# Redesigning a minibinder against a CGNR zinc finger protein

The target was the zinc finger CGNR domain-containing protein from a Chitinophagaceae bacterium.

Target sequence: MKNRITCYSAGQQLPGIHFFILSKGLNAGKPLDAACPNCFVFSCKSEEERDKYFWICYGLWQSNHFRVHLVGSVIPFLRKSELVMLVDQADSIVRFEGDKFWNQVRLLSEFHEMSNRVKNHLARLEMTKRAAVAKIIAL

Starting binder: DIDALFGNPLAGVRKLLNFVRENRPFLTPHDKAVLREMLTEIRDEVEDPEDRREAQAMYDEAMRLLQ

Predicted complex (target, then binder):
């Protein structure tokens, strides 16, 4: 596990299947599709493995498991060793409970997409209201 | 925030009920089917008898709204 998770450096070449994990801030541990200045790289052997570990990290982040391990008084950050430990612990549970875990992952993925769709709809409605108000004021 | 959905099942049922209440007009039939399945899974994780009674009440309300 620890050899799969490395610190991202700007301009780093990333062959193969991977995803990113935010390393700083209150949301440290959040899995990401795109790199950012403060992230880890999680290297995967297959798309199935990427989906597995992406959603393990998502579950751990959403359940505040990373937040209790954050260090630093000014800008919180997540140590790589704590990330590896928590992911390894979750991976052990997944191996034991196989089908239950994957059903929960499916449900969480479905809910994430549902929540995003609803948020995007509300955001579009808000933008439409702002545009209508701006047009009225200009008149 | 779904951080309590499976890790704190009583709070998870409450969060899903609130999500349904707030967003019902925007839910497709597929969305409703997913939410019914999630509510059942999470309710079944509640162990404490007092909490099970509360979870069941919230579950029943959410299922009524998801008809």
């Amino acid at each position: 596990m620890k050899n799969r998770i490395t610190c991202y450096s700007a301009g780093q070449q990333l062959p193969g299947i991977h995803f990113f994990i935010l390393s700083k801030g209150l949301n440290a541990g959040k899995p990401l599709d795109a790199a950012c200045p403060n992230c880890f790289v999680f290297s995967c052997k297959s798309e199935e493995e990427r989906d597995k570990y992406f959603w393990i990290c998502y579950g751990l982040w959403q359940s505040n498991h990373f937040r209790v391990h954050l260090v630093g008084s000014v800008i919180p950050f997540l140590r790589k060793s704590e990330l590896v430990m928590l992911v390894d612990q979750a991976d052990s549970i997944v191996r034991f409970e196989g089908d239950k875990f994957w059903n929960q992952v499916r449900l969480l993925s479905e809910f994430h997409e549902m929540s995003n769709r609803v948020k995007n709809h509300l955001a579009r409605l808000e933008m439409t209201k702002r545009a209508a108000v701006a047009k009225i004021i200009a008149l | 925030d779904i951080d309590a959905l499976f890790g704190n099942p009583l709070a998870g049922v409450r969060k899903l009920l609130n999500f349904v209440r707030e967003n019902r007009p925007f839910l497709t039939p597929h969305d409703k089917a997913v939410l019914r399945e999630m509510l059942t899974e999470i309710r079944d994780e509640v162990e404490d008898p007092e909490d099970r009674r509360e979870a069941q009440a919230m579950y029943d309300e959410a299922m009524r709204l998801l008809q």

All structures and binding outcomes here are computed predictions, and none was measured in an assay.

## Helix 1 and the surface around the target's Phe111

With D3S/F19S/H30N engineered into the binder, the target was predicted to find it a far looser partner. The binder's Phe19, in helix 1, had rested against the target's Phe111, Met114 and Ser115, its Asp3 had touched Gln62, and its His30 had hydrogen-bonded to Glu110. The candidate could not be placed reliably. Serine covers much less nonpolar surface than phenylalanine, but any of the changes could have contributed.

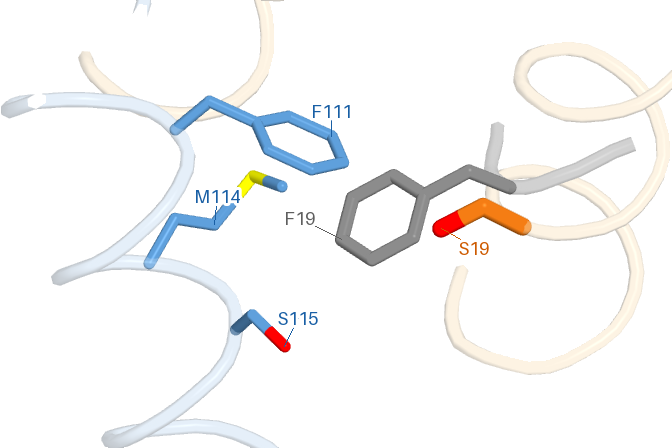
F19S beside the target's Phe111, Met114 and Ser115, with the old side chain gray, the new one orange and target residues blue. Throughout, dashed lines are the polar contacts of just the one model drawn; some don't hold up in repeat predictions, and the text doesn't count them.

For mutant F19T/F26W, predicted target binding was diminished. Further along helix 1, Phe26 had lain against the target's Val118, His121 and Leu122. No trustworthy pose emerged, so the cost of shrinking one ring could not be separated from that of enlarging the other.

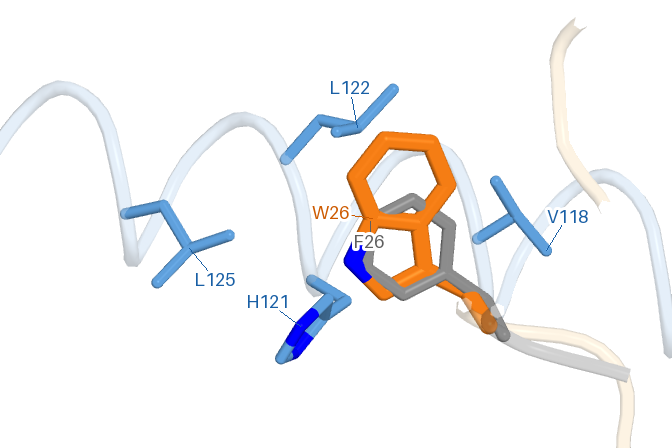
F26W with the target's Val118, His121, Leu122 and Leu125.

Once the binder acquired I2E/G7A/E41Y, the modelled complex was about as stable as before. In the N-terminal loop, Ile2 had contacted the target's Tyr58, Phe111 and Gln62, whereas Glu2 only grazed Tyr58, and Ala7 just reached Gln62. In helix 2, Tyr41 traded a hydrogen bond to the target's Asn103 for one to Gln104, and lay along Lys100, Gln104 and Leu107. Gains and losses may have cancelled, and the starting design remained the running best.

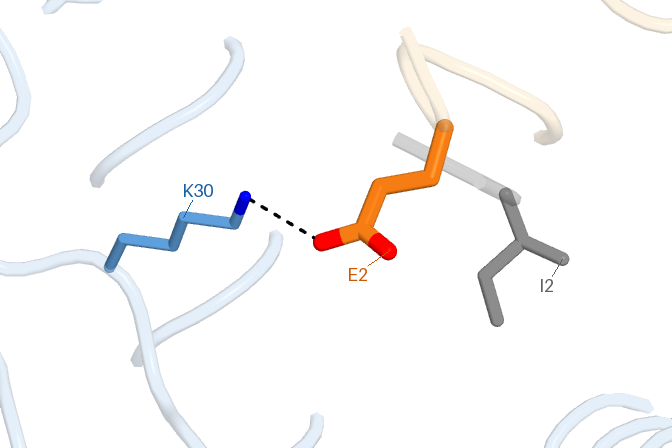
I2E near the target's Lys30, with the old binder laid onto the new pose.

The F19Q/L27Y/D31R variant's predicted engagement with the target faded sharply, leaving no dependable pose. The binder's Leu27 and Asp31 had both touched the target's Met114, and Asp31 had formed a salt bridge with Arg117. Arginine there would face a like charge, while glutamine at 19 would bring a polar amide to a largely nonpolar patch.

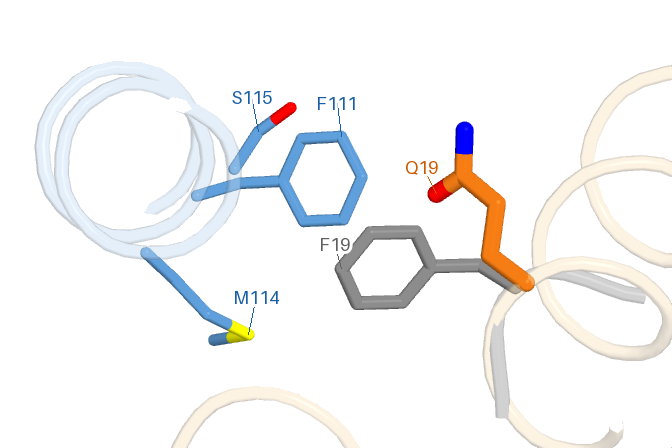
F19Q with the target's Phe111, Met114 and Ser115, the variant laid onto the earlier design's pose.

D1Q/F19E, compared with the running best, was predicted to reduce affinity greatly. The binding arrangement became uncertain. Since the binder's Asp1 had made no lasting contact, suspicion fell mainly on Glu19: burying a carboxylate against the target's Phe111 and Met114 would strip away its water without supplying a counter-charge.

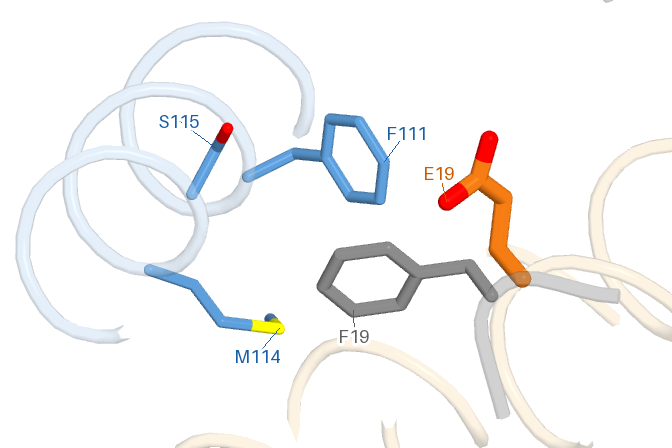
F19E with the target's Phe111, Met114 and Ser115.

Predicted binding after F19Y/D31V/E45D was far worse than that of the running best. Tyrosine kept a ring at 19 but added a hydroxyl. Val31 could not pair with the target's Arg117, and Asp45 shortened the side chain that had reached the target's Lys100. Without a credible pose, these possible costs could not be told apart.

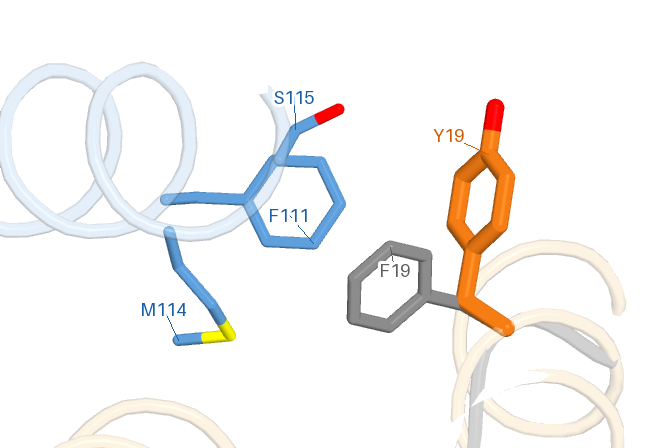
F19Y with the target's Phe111, Met114 and Ser115, the variant laid onto the earlier design's pose.

## Helix 2 and the loops

Given D31Y/E37I/E45W, the binder was expected to be a much looser partner for the target. Its Asp31, Glu37 and Glu45 had formed salt bridges along helix 2 with the target's Arg117, Arg106 and Lys100, respectively. The candidate found no settled position, suggesting that hydrophobic bulk was a poor substitute for this row of acids.

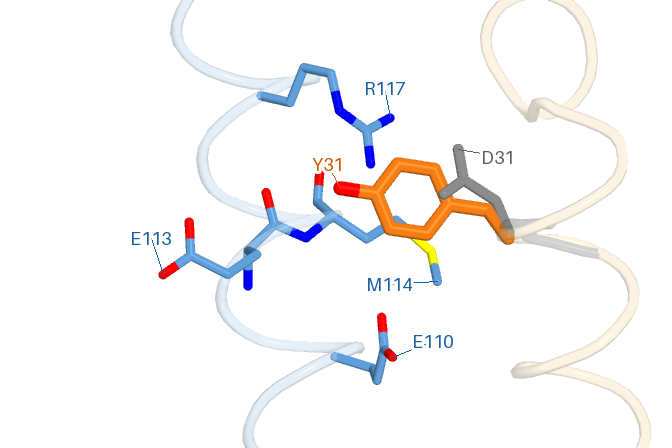
D31Y with the target's Glu110, Glu113, Met114 and Arg117, the variant laid onto the earlier design's pose.

Mutant D1E/F6Y/M38Q showed diminished target binding in the prediction. The binder's Phe6 had leaned on the target's Gln104 and Leu108, and its Met38 on Leu107 and Phe111. Both replacements added polar groups at mostly greasy sites, a plausible cost, though the pose was too uncertain to confirm it.

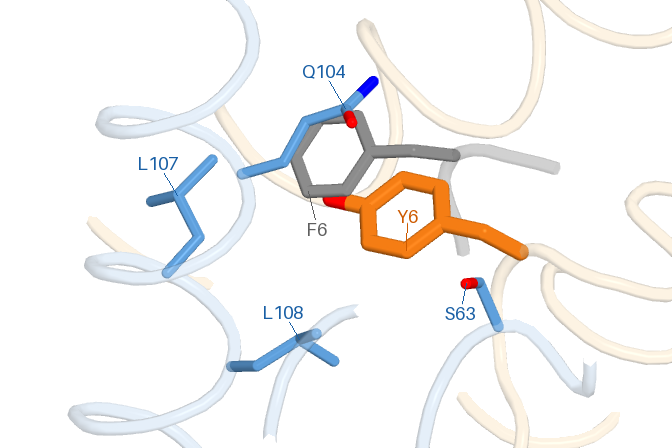
F6Y with the target's Ser63, Gln104, Leu107 and Leu108.

With N23F/L27W/E37W in the binder, the computed complex was far less stable. Large rings replaced the side chains that had met the target's Val118, Met114 and Leu107, and the salt bridge to its Arg106 was no longer possible. Crowding may have added to that loss, but no reliable structure was available to show it.

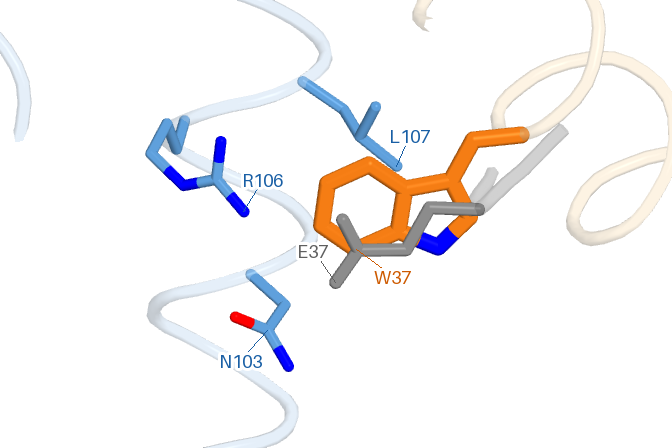
E37W with the target's Asn103, Arg106 and Leu107.

## The N-terminal loop and the central patch

The D3F/F19W variant's engagement with the target likely intensified, according to the prediction. Trp19 kept contact with the target's Phe111, Met114 and Ser115, and its larger ring also reached Val118. Phe3 lay against the target's Gln104 and Leu108, whereas Asp3 had touched Gln62. The loop rearranged too: the binder's Ile2 left Tyr58, Gln62 and Phe111 for Ile56, and its Asp1 hydrogen-bonded to Glu97 and Gln104. Either ring could have helped by burying more nonpolar surface. This candidate became the running best.

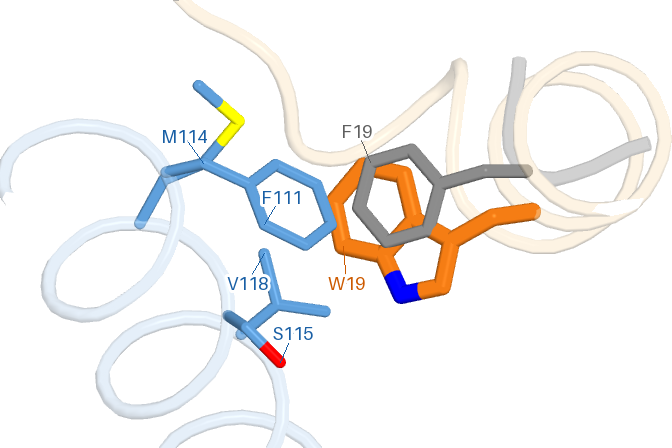
F19W with the target's Phe111, Met114, Ser115 and Val118.

D1S/I2N/M38L was predicted to enhance affinity over the running best, and all three changes were carried forward. Ser1 lost the hydrogen bonds of Asp1, and Asn2 exchanged a pocket including the target's Trp55, Ile56 and Phe101 for a backbone hydrogen bond to His65. The pose shifted, moving the binder's Phe3 from Gln104 and Leu108 onto the target's Gly59, Leu60 and Ala90. Leu38 touched Leu107 and Phe111, as methionine had. A better seat for Phe3 may have outweighed the losses, though no change was tested alone.

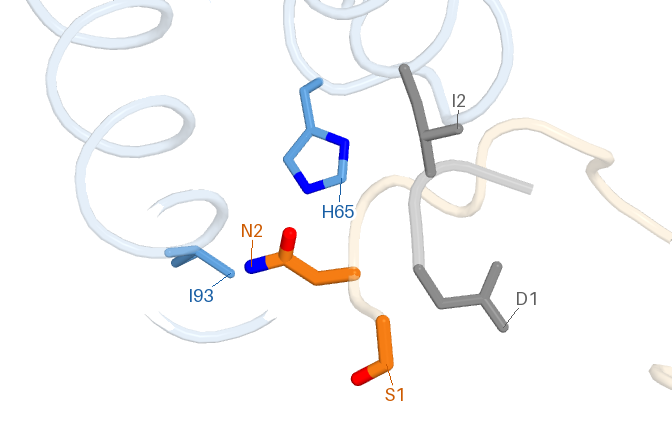
I2N and D1S near the target's His65 and Ile93, with the old binder laid onto the new pose.

## The helices facing the target's Leu107, Phe111 and Met114

After D31R/L35Y/E37K, modelled binding was far worse than that of the running best, and no convincing pose remained. Positive charges now stood where acids had paired with the target's Arg117 and Arg106, so repulsion was a likely cause. Tyr35 also brought bulk and a hydroxyl to where leucine had nestled against the target's Phe111 and Met114.

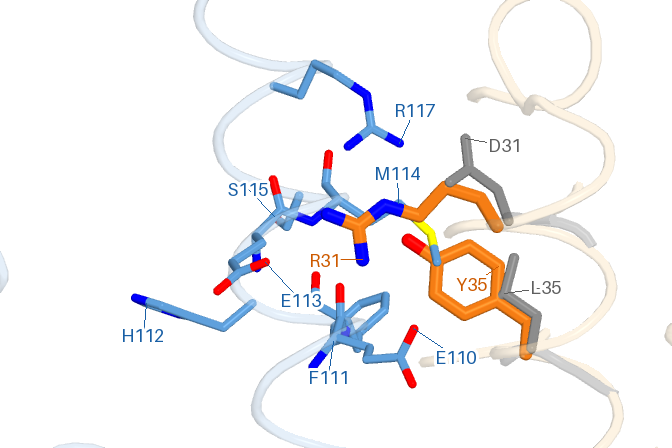
D31R and L35Y with the target's Glu110 through Ser115 and Arg117, the variant laid onto the earlier design's pose.

When F6H/W19Y/L38I was introduced, the target was predicted to find the binder a far looser partner. His6 lost its hold on the target's Gln104 and Leu108, and Tyr19 retained only Phe111, while Ile38 kept leucine's neighbours. The binder's Phe3 and Leu5 also shed contacts. Its Phe26 reached the target's Leu125, which apparently did not make up for the thinner packing.

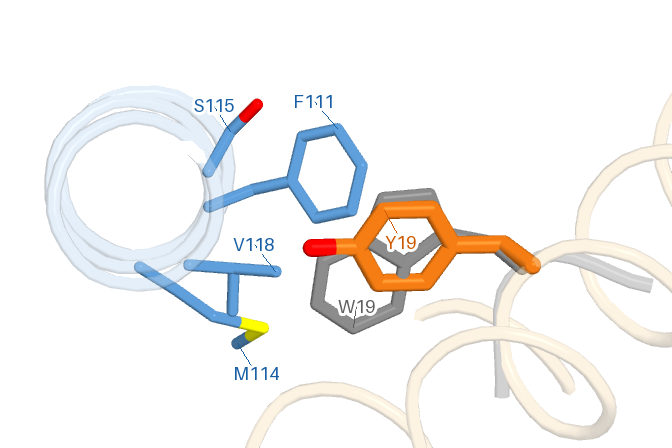
W19Y with the target's Phe111, Met114, Ser115 and Val118.

In mutant N23V/L38I/E41F, computed target binding was diminished. Val23 and Ile38 kept their predecessors' partners. Phe41 lay against the target's Lys100 and Gln104, giving up the hydrogen bond to Asn103 and the contact with Leu107. The binder's Phe3, Leu5 and Phe26 slipped off Val94, Trp55 and Val118, respectively, hinting at a poorer overall fit even though Phe26 gained Leu125.

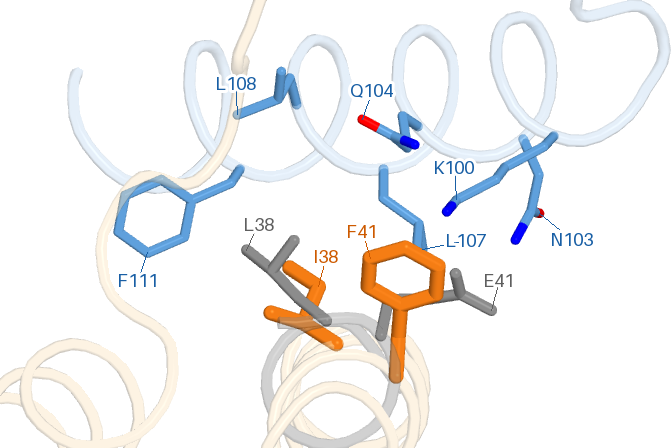
E41F and L38I with the target's Lys100, Asn103, Gln104, Leu107, Leu108 and Phe111.

Once the binder took on F6Y/L35F/L38F, the complex was expected to be much less stable. Each new ring kept the old contacts, and Phe38 even added the target's Leu108. The only loss was the hydrogen bond from the binder's His30 to Glu110. The contacts did not explain so large a drop.

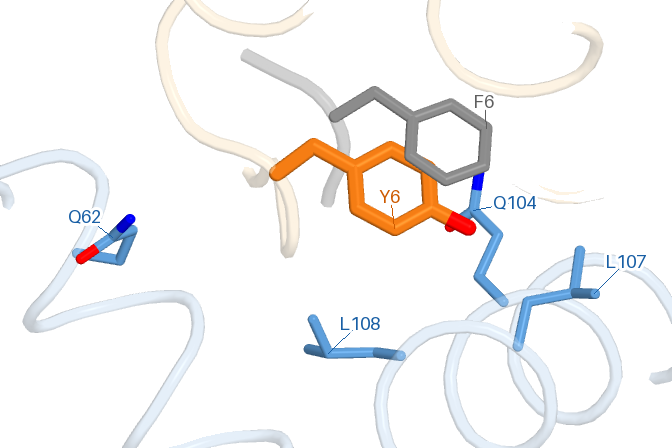
F6Y with the target's Gln62, Gln104, Leu107 and Leu108.

The L27V/L38A variant's modelled engagement with the target faded. Val27 scarcely reached the target's Met114, while Ala38 lost Phe111 and only brushed Leu107. The binder's Phe3 also lost Val94. The shorter side chains probably left gaps that the leucines had filled.

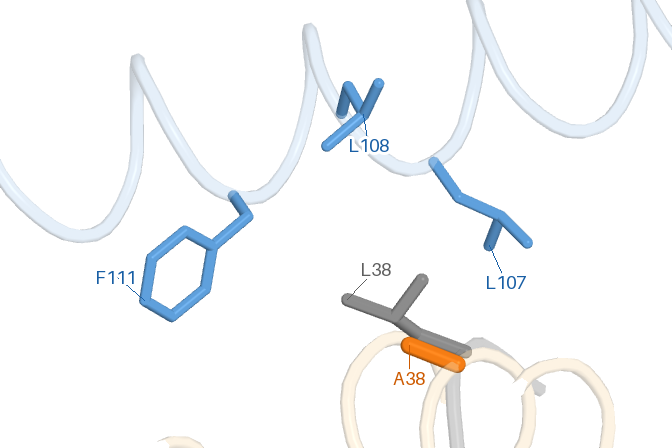
L38A with the target's Leu107, Leu108 and Phe111.

## Around the target's Lys100 and Gln104

P9A/I42L/E45N, set against the running best, was predicted to enhance affinity and was carried forward. The binder's Glu45 had formed a salt bridge with the target's Lys100 and a hydrogen bond with Gln104. Asn45 made a hydrogen bond to Lys100 instead, and the binder's Glu41 settled against Gln104. Positions 9 and 42 made no sustained target contact before or after. The contacts did not readily explain the gain, although replacing proline may have steadied helix 1.

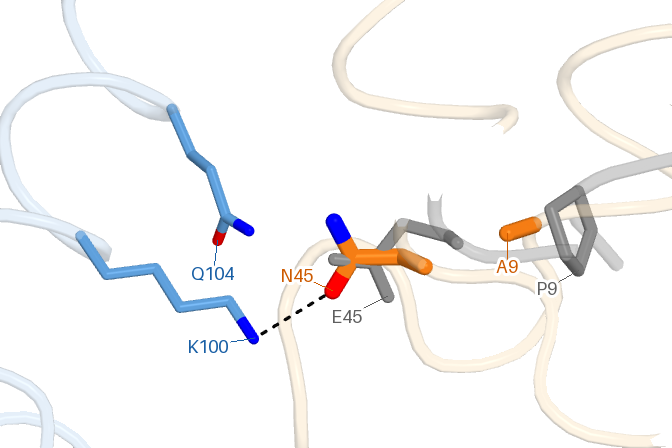
E45N and P9A, with the target's Lys100 and Gln104.

Predicted binding after S1G/L5R/E37D fell far below that of the running best. The binder's Leu5 had sat among the target's Trp55, Phe101, Gln104 and Leu108, but Arg5 made no lasting contact, probably because its charge suited that pocket poorly. Gly1 lacked the backbone hydrogen bond that Ser1 had by then formed with the target's His65, and the binder's Phe3 and Phe6 lost contacts. The shorter Asp37 still touched Leu107 but no longer bridged to Arg106.

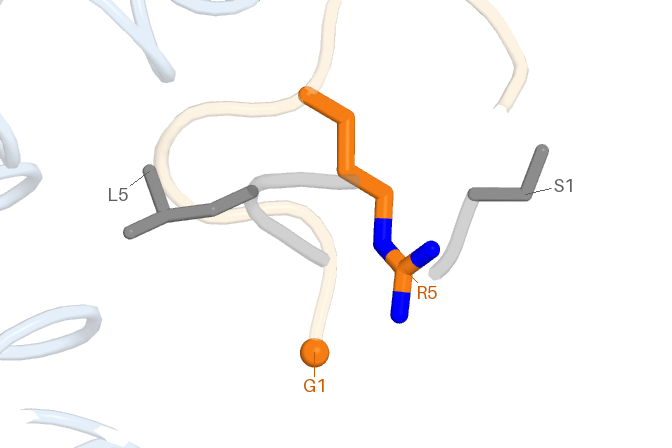
L5R and S1G, with the old binder laid onto the new pose.

With F6M/E41D engineered in, the binder was predicted to be a far looser partner. Met6 kept the target's Leu108 but lost Gln104. Asp41 hydrogen-bonded to Gln104 but gave up glutamate's packing against it and Leu107. The binder's Phe3 lost Ala90, while its Leu27 regained Met114. Reduced coverage around Gln104 may have mattered, though these modest shifts only partly accounted for the drop.

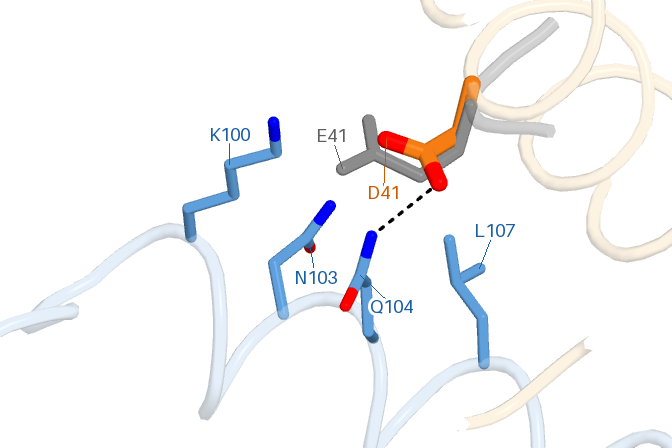
E41D with the target's Lys100, Asn103, Gln104 and Leu107.

## What the target wants

The best design overall carried D1S/I2N/D3F/P9A/F19W/M38L/I42L/E45N. It was predicted to bind far better than the starting binder, with a confidently modelled interface.

Final binder: SNFALFGNALAGVRKLLNWVRENRPFLTPHDKAVLRELLTELRDNVEDPEDRREAQAMYDEAMRLLQ

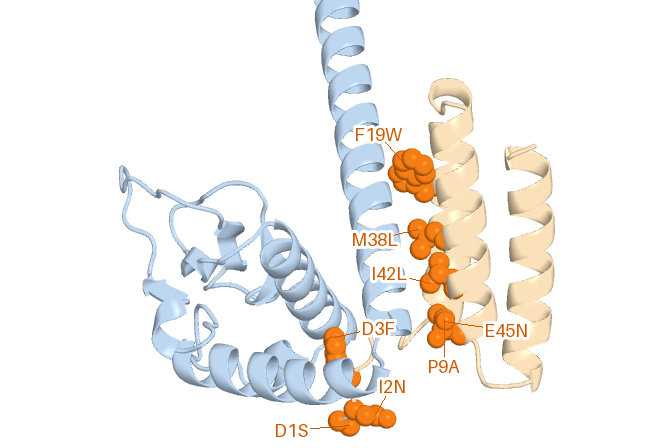
The whole final complex, with the target pale blue, the binder pale orange and side chains that differ from the start as orange spheres.

Changes always came in groups, so preferences at single positions remain inferences. The predictions favored a hydrophobic core around the target's Phe111 and Met114, built from the binder's Leu16, Trp19, Val34, Leu35 and Leu38, with Asn23 and Phe26 extending it toward Val118. Tryptophan or phenylalanine suited position 19, and leucine or methionine suited 38.

In the N-terminal loop, the predictions favored nonpolar anchors: Phe3 against the target's Ile56, Gly59, Leu60, Ala90 and Val94, Leu5 beside Trp55 and Phe101, and Phe6 on Gln104 and Leu108. Along helix 2, they favored Asp31 and Glu37 opposite the target's Arg117 and Arg106, the long Glu41 across Gln104 and Leu107, and Asn45 hydrogen-bonded to Lys100.

The predictions argued against small or polar residues at 19, tyrosine included, a charge at 5, and replacing Phe6. They also disfavored losing or reversing the charges at 31 and 37, rings at 35, and smaller, β-branched, polar or aromatic side chains at 38.